A binder at this site on a GntR-family transcriptional regulator from the Terrabacteria group has to satisfy mixed chemistry. A greasy N-terminal segment lies beside a helix that runs into a loop of both charges, so it must cover hydrocarbon without stranding polar groups. Our candidate is an antibody Fv, numbered sequentially along each chain. All structures, and all verdicts on whether binding rises, falls or holds, come from computation rather than measurement.

The target: MFLLNLQSKIPLQEQIKNQMIRFIEVGILKEEDRLPSIRQLAQDNGINPNTVMKAYSELEKQGFVYNVPKKGVYVAKINVQQSLESEILNFLRPFQKNGMKQEQLEAIIQKLYREEKNA

The starting Fv, our first working design: VH: QVQLVESGPALVKPTQTLTLTCSFSGFSGSKRDETFSWIRQPPGKALEWLALITYKDYKSYSSSLKTRLTISKDTSKSQVVLTMTNMDPVDTATYYCARVEFTTPGLTMGLSLWGRGTLVTVSS VL: QPVLTQPPSASGTPGQRVTISCSGSSSNKGRRIFSWYQQVPGTAPKLLIYGNSNRASGVPDRFSGSKSATSASLAISGLQSEDEADYYCAAGDDFFDLGWVFGGGTKLTVL

Backbone model:
């Protein structure tokens, strides 16, 4: 669900970027889907088109989308490594939200690989 | 024509596990590209969202029921499956499956196509 | 947990305009995108409005949706007897986990 919080500490550009990434990760936005035009998204949300443009530019730099001149911005094909990373992050987020510390997760990962070697 | 058909109706006893299937057909293109949801409605009461599963097999559950719910998709059988453990008489409801459609105008999700629903009765 | 509050009932006479409200929790969580569903008794719900204000295919122009900061509104102009139904708003509650919630529903009576 696309949500902008105009009173958040997080800049709107970052909010747009993060939500698009999340939608791609969970499968709401599919490979080769066309994103809304910069103008349409800005109009629908009452925000500056430059903010949307900067968000889309950053998504392209990070490899999540690609621009086709005069046609629009499209969701990039998923590379296998990026897809696996997203799946792992989605699995871990509830533990982070519930207060598990980075060091605890790192220790669990070390245990996982040690147990595999002793199997 | 795109269709969704829930299994049932079902009669279950308290503490038993409910398993519902939603058979989907008539989708053009890849069936794995669809996102589905389950919703229930107790007699005379409001709609209650239960779960969804995306085409990437990402699963989301109602926070109040998540410990009792499991959603899965079997693309070889064109089915979405909902399992709900430890059934209680308050879980008596019509259960619906629905297709989730994502639209680029406004970046919104909608439950664009609903099955007819299936009555699940929980009684001793 | 987000709660979407609707009046339990609404009424109007044929030809009138009726508005059904839907409000969520206050504060900075109010920029939700709303959808609306119509349910004629004994049938499955049907999508009316998505993206706050876009009509679903086949929905007459007399149905319209709007949104303010933390709330949404469904308006039915030129009220007709077949509009007698239950109406539900819905919104996402968390974009990270794709959480969803329905309002409690509004029973619309056409007098």
């Amino acid at each position: 669900m696309f949500l902008l919080n105009l009173q958040s500490k997080i800049p709107l550009q970052e909010q747009i970027k993060n939500q698009m990434i999340r939608f791609i990760e969970v499968g709401i936005l599919k490979e080769e889907d066309r994103l809304p035009s910069i103008r349409q998204l800005a109009q629908d949300n009452g925000i500056n088109p430059n903010t949307v443009m900067k968000a889309y530019s950053e998504l392209e730099k990070q490899g999540f989308v690609y621009n086709v001149p005069k046609k629009g911005v499209y969701v990039a094909k998923i590379n296998v490594q990026q897809s696996l990373e997203s799946e792992i992050l989605n699995f871990l987020r509830p533990f982070q939200k519930n207060g598990m510390k980075q060091e605890q997760l790192e220790a669990i990962i070390q245990k996982l690989y040690r147990e595999e070697k002793n199997a | 024509q795109v269709q969704l058909v829930e299994s049932g109706p079902a009669l279950v006893k308290p503490t038993q596990t409910l398993t519902l299937t939603c058979s989907f057909s008539g989708f053009s293109g890849s069936k794995r590209d669809e996102t589905f949801s389950w919703i229930r409605q107790p007699p005379g009461k409001a709609l209650e969202w239960l779960a969804l599963i995306t085409y990437k097999d990402y699963k989301s559950y109602s926070s109040s029921l998540k410990t009792r719910l499991t959603i899965s998709k079997d693309t070889s059988k064109s089915q979405v499956v909902l399992t709900m453990t430890n059934m209680d008489p308050v879980d008596t409801a019509t259960y619906y499956c629905a297709r989730v459609e994502f639209t680029t105008p406004g970046l919104t999700m909608g439950l664009s196509l609903w099955g007819r629903g299936t009555l699940v009765t929980v009684s001793s | 947990q987000p709660v979407l509050t609707q009046p339990p009932s609404a009424s109007g006479t044929p030809g009138q305009r009726v508005t059904i409200s839907c409000s969520g929790s206050s504060s900075n969580k109010g920029r939700r995108i709303f959808s609306w569903y119509q349910q004629v008794p004994g049938t499955a719900p049907k999508l009316l409005i998505y993206g706050n204000s876009n009509r679903a295919s086949g929905v007459p122009d007399r149905f319209s949706g709007s949104k303010s900061a933390t709330s949404a509104s469904l308006a039915i102009s030129g009220l007709q007897s077949e509009d007698e139904a239950d109406y539900y708003c819905a919104a996402g509650d968390d974009f990270f986990d794709l959480g969803w919630v329905f309002g409690g529903g509004t029973k619309l009576t056409v007098l």

Heavy-chain K56→N/F102→L is a poorer predicted binder. In the working design, K56 hydrogen-bonds to the backbone of target I24 and lies against V26 and G27, while F102 covers target I28. Both replacements are smaller and may fall short, but the mutant cannot be placed reliably, and either could be responsible.

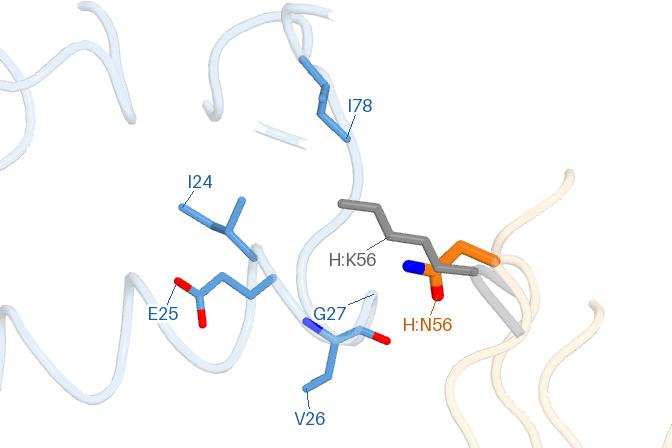
Heavy-chain K56→N, overlaid on the earlier pose near target I24, V26 and G27, with the old side chain gray, the new one orange and the target blue. The close-ups each come from a single predicted structure, whose polar contacts are dashed; only those that persist from model to model count as bonds in the text.

Heavy-chain D33→W/Y55→K also gives a poorer predicted binder. Heavy-chain D33 makes a backbone hydrogen bond with target K30, and Y55 rests on G27 and K30. The new contacts are uncertain, but removing an acid and adding a lysine beside a target lysine is plausibly unfavorable.

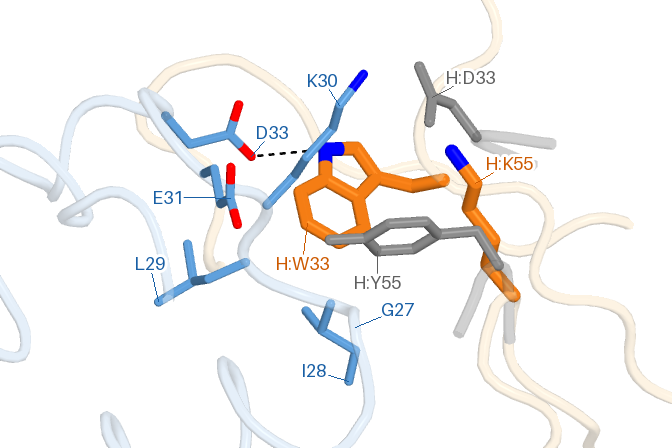
Heavy-chain D33→W/Y55→K beside the target stretch from G27 to E31.

With heavy-chain Y58→V and light-chain R31→H, we again have a poorer predicted binder, and no dependable pose. Y58 hydrogen-bonds to target R22 and covers V26, whereas R31 only grazes the target's N-terminal segment. I suspect the tyrosine, since valine has neither its reach nor its hydroxyl, but the pair cannot settle that.

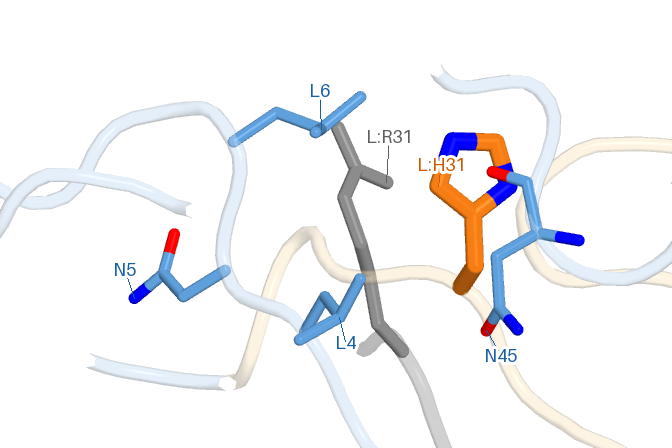
Light-chain R31→H near target L4, N5 and L6.

Heavy-chain L107→F with light-chain N28→T leaves predicted binding about level, so neither is kept. L107, in CDR-H3, sits among target F2, M20, F23 and P36, and N28 has no persistent contact. That apolar patch may accept either hydrophobe, though the phenylalanine's position is unresolved.

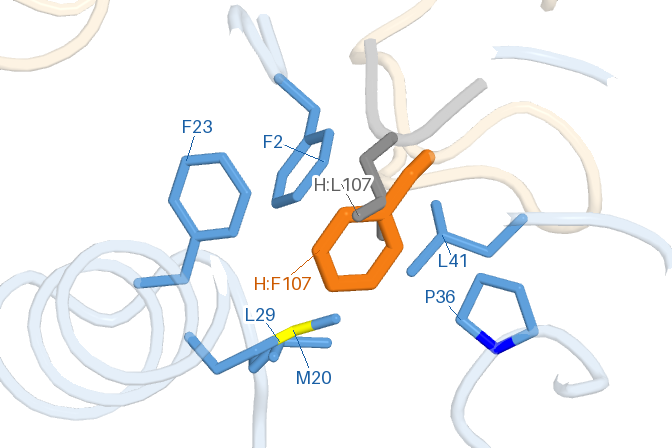
Heavy-chain L107→F among target F2, M20, F23 and P36.

Heavy-chain T54→S with light-chain F95→V is likewise a comparable predicted binder and is set aside. T54 touches target V26 and hydrogen-bonds to its backbone, a bond serine could in principle retain. F95 leans on target Q19, perhaps contributing little there, although the mutant yields no trustworthy geometry.

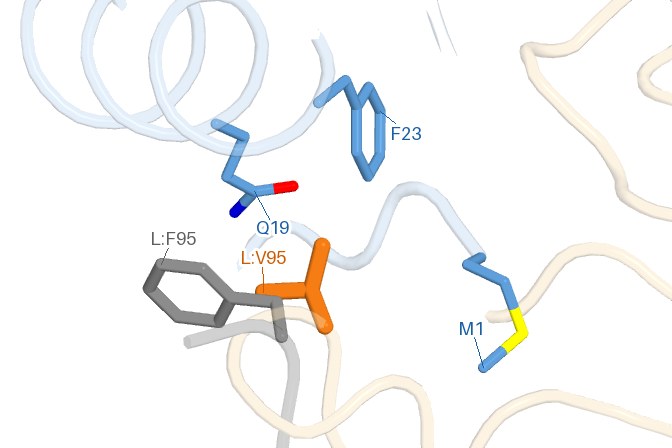
Light-chain F95→V near target M1, Q19 and F23.

Heavy-chain Y58→S/F102→L is a poorer predicted binder. It removes two rings, one from target R22 and V26 and one from I28, and cannot be positioned with confidence. Serine keeps a hydroxyl, but probably too close to the backbone to stand in for tyrosine's.

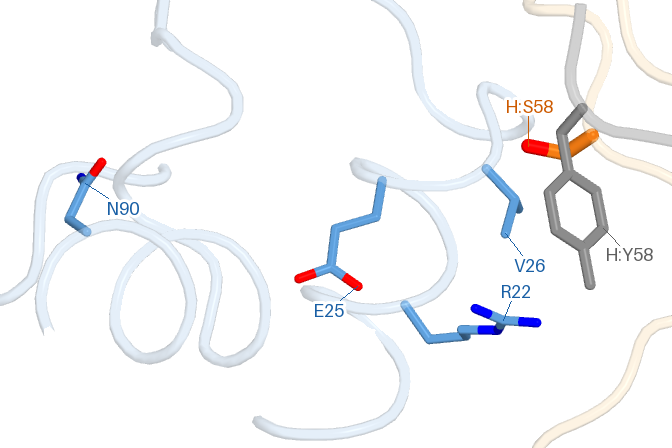
Heavy-chain Y58→S near target R22, E25 and V26.

On its own, heavy-chain K56→Y makes a poorer predicted binder, so here the position itself matters. Target I24 is near the end of the helix, where backbone carbonyls tend to lack partners. A flexible, positive lysine should suit that spot better than a ring, though the tyrosine's own contacts are unknown.

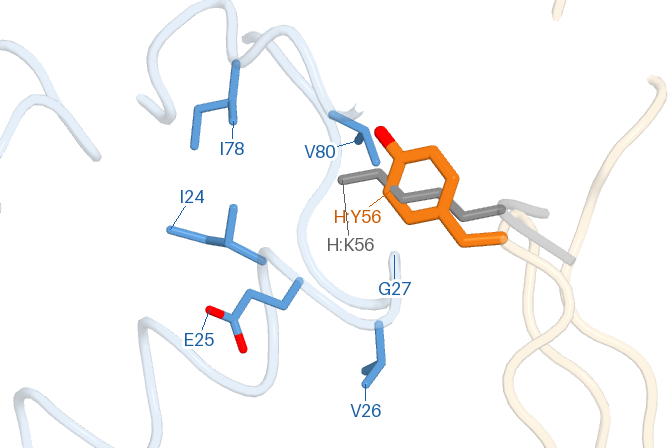
Heavy-chain K56→Y beside target I24, E25, V26 and G27.

Heavy-chain P105→E with light-chain D94→Y is a better predicted binder and becomes the working design. D94 had no consistent partner, whereas Y94 packs against target M1. P105 brushed target Q40, and E105 now brushes R34. Elsewhere, heavy-chain T104 gains contact with target D33, and the backbone bond from heavy-chain D33 to target K30 disappears. A ring beside methionine and an acid near arginine both make sense, and I cannot divide the credit.

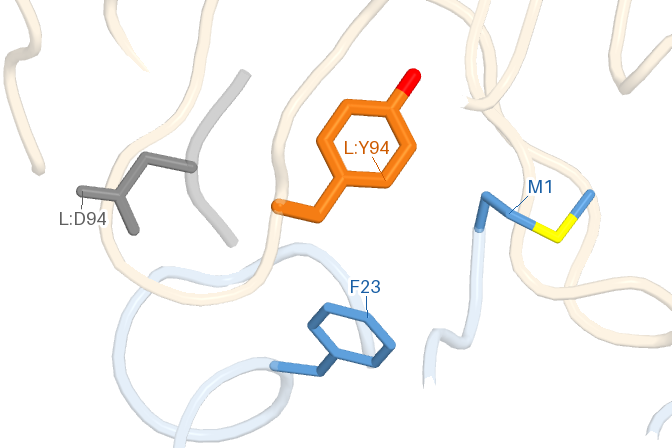
Light-chain D94→Y near target M1 and F23, with the old binder overlaid on the new pose.

Heavy-chain T104→D is a much poorer predicted binder. The threonine lies against target D33 and hydrogen-bonds to the backbone of R34. No reliable pose emerges, but aspartate would put like charges together and give up a hydroxyl donor, either of which could explain the drop.

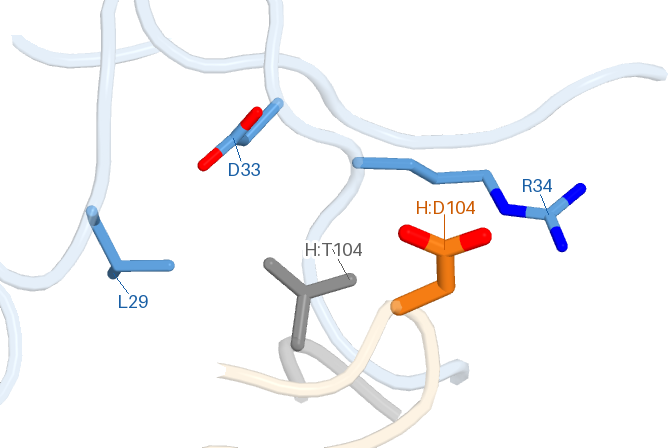
Heavy-chain T104→D, overlaid on the earlier pose near target L29, D33 and R34.

Combining heavy-chain K56→W with light-chain R31→F also produces a much poorer predicted binder, with no settled pose. K56 still bonds to the target I24 backbone, while R31 merely skims L3. The result fits the idea that the helix end wants lysine, though the light-chain replacement may add to the loss.

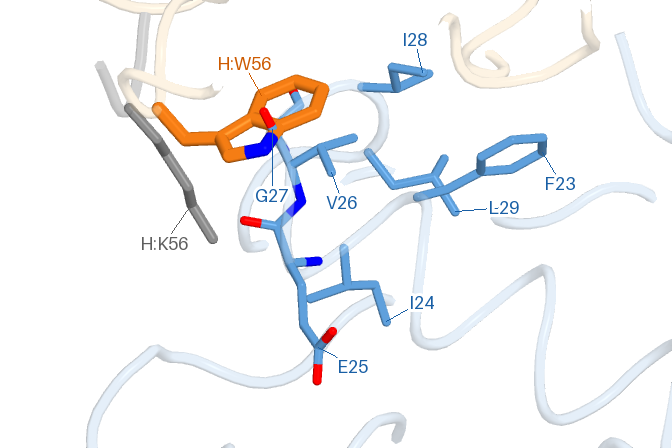
Heavy-chain K56→W, overlaid on the earlier pose beside target F23 through L29.

Heavy-chain Y58→L, alone, is a poorer predicted binder. The tyrosine lies across target R22 and V26 and hydrogen-bonds to the arginine. Leucine's placement is uncertain, but hydrophobicity by itself seems insufficient. Like valine and serine, it lacks the long, flat ring.

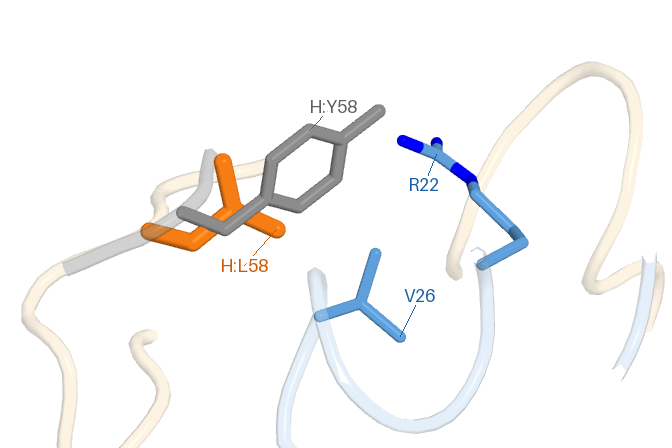
Heavy-chain Y58→L near target R22 and V26.

A much poorer predicted binder results from heavy-chain F102→G. The phenylalanine now covers both I28 and L29 in the target loop. Glycine removes that cover and may also loosen CDR-H3; without a credible pose I cannot distinguish the two effects.

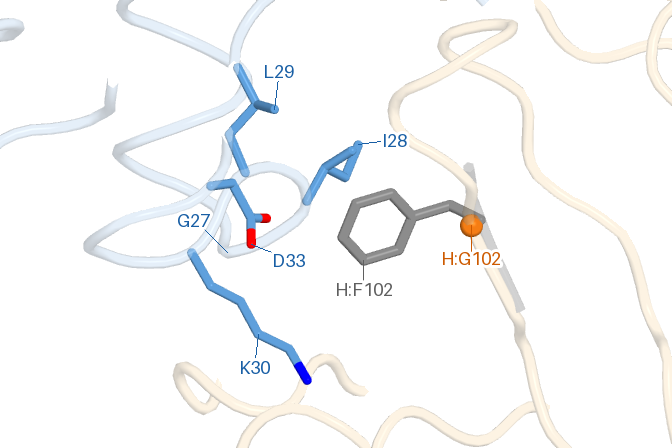
Heavy-chain F102→G, overlaid on the earlier pose near target I28, L29 and K30.

Heavy-chain G106→S with light-chain G92→F is a better predicted binder, and both are carried forward. Local contacts hardly explain it: position 106 trades a glancing touch on target M1 for one on F2, and position 92 has no steady target contact before or after. Replacing glycines may instead shape the loops. Heavy-chain T54 picks up target G27, heavy-chain L107 picks up L3, and light-chain Y94 gains a backbone hydrogen bond with R22. Heavy-chain Y58 loses its bond to R22, hinting that its ring matters more than its hydroxyl.

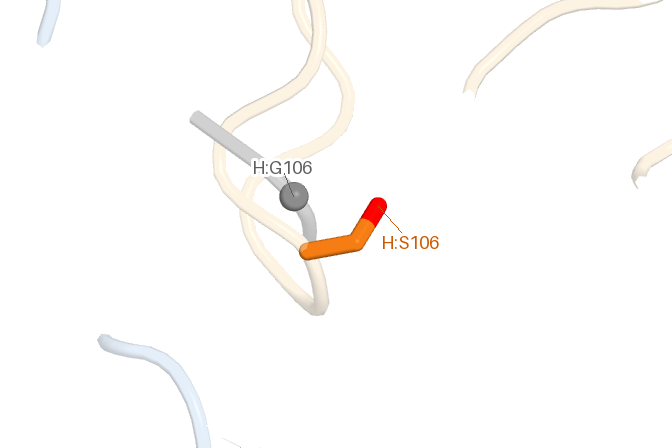
Heavy-chain G106→S, with no target residue near enough to be drawn.

Heavy-chain T104→S gives a better predicted binder and is the new working design. Serine keeps both the contact with target D33 and the hydrogen bond to the R34 backbone. Neighboring E105 now packs against target R34, while heavy-chain L107 leaves M20. Shedding a methyl may let the loop settle, and the contrast with aspartate suggests a preference for a small, neutral hydroxyl.

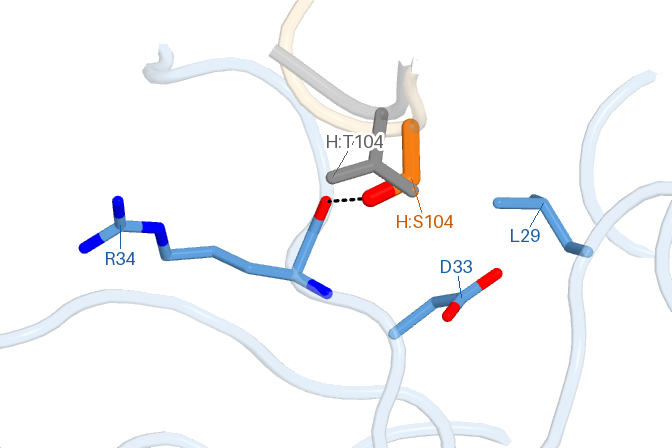
Heavy-chain T104→S near target L29, D33 and R34.

Light-chain N28→Y/L98→F makes no real difference to predicted binding and is not adopted. Position 28 stays clear of the target, and F98 meets the same R22, V26 and I28 as the leucine. Heavy-chain D33 regains its backbone bond with target K30, and L107 gains F23. Against that, heavy-chain T54 loses G27, and light-chain F95 loses N5 and a backbone bond with R22. These shifts may simply cancel.

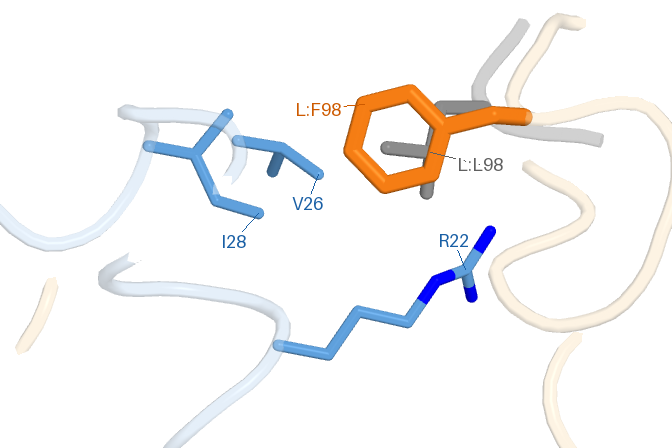
Light-chain L98→F against target R22, V26 and I28.

Heavy-chain T35→A with light-chain Y94→T is a poorer predicted binder. T35 only skirts target G27, and alanine loses even that. Y94 packs against target F2 and F23 and makes a backbone bond with R22; threonine touches M1 and F23 but has neither the F2 contact nor the bond. Light-chain F95 also slips off target N5. The lost ring is the likelier cause, though it is not isolated.

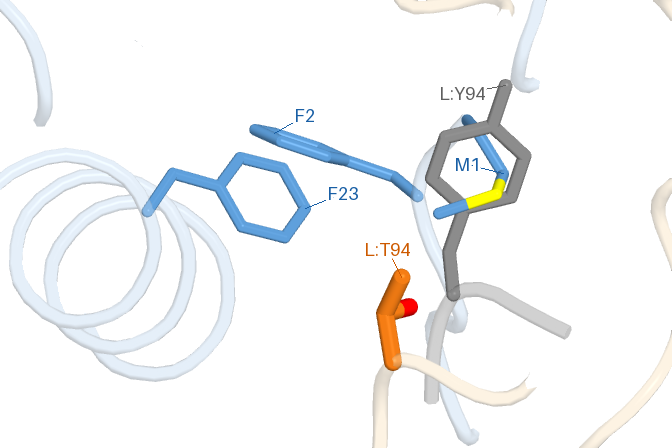
Light-chain Y94→T near target M1, F2 and F23.

The best design overall carries heavy-chain T104→S/P105→E/G106→S and light-chain G92→F/D94→Y. It is a far better predicted binder than the start, with moderate confidence in the modelled interface.

Its sequence: VH: QVQLVESGPALVKPTQTLTLTCSFSGFSGSKRDETFSWIRQPPGKALEWLALITYKDYKSYSSSLKTRLTISKDTSKSQVVLTMTNMDPVDTATYYCARVEFTSESLTMGLSLWGRGTLVTVSS VL: QPVLTQPPSASGTPGQRVTISCSGSSSNKGRRIFSWYQQVPGTAPKLLIYGNSNRASGVPDRFSGSKSATSASLAISGLQSEDEADYYCAAFDYFFDLGWVFGGGTKLTVL

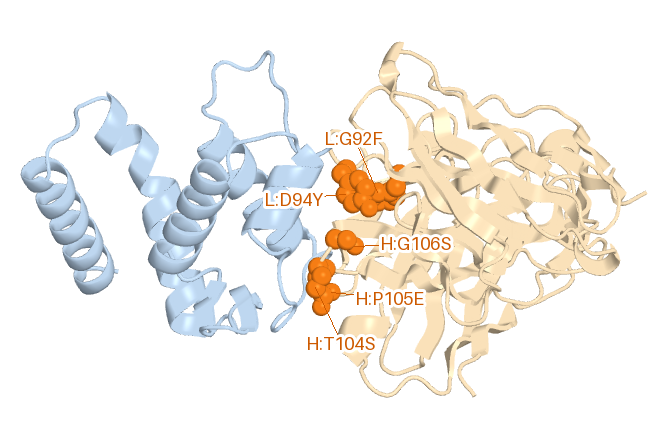
The final complex, with the target pale blue, the binder pale orange and side chains that differ from the start as orange spheres.

For this target, the predictions favor a heavy chain with lysine at 56 for the I24 backbone, tyrosine at 58 over V26, phenylalanine at 102 over I28 and L29, and serine at 104 beside target D33 and R34. Around target F2, they favor a hydrophobe at heavy-chain 107 and probably an aromatic at light-chain 94, with light-chain 98 supplying leucine or phenylalanine against R22, V26 and I28. Heavy-chain Y55, E105 and S106 and light-chain F92 are worth retaining, though each is supported only by paired replacements. They disfavor rings at heavy-chain 56, smaller side chains at 58, glycine at 102 and an acid at 104.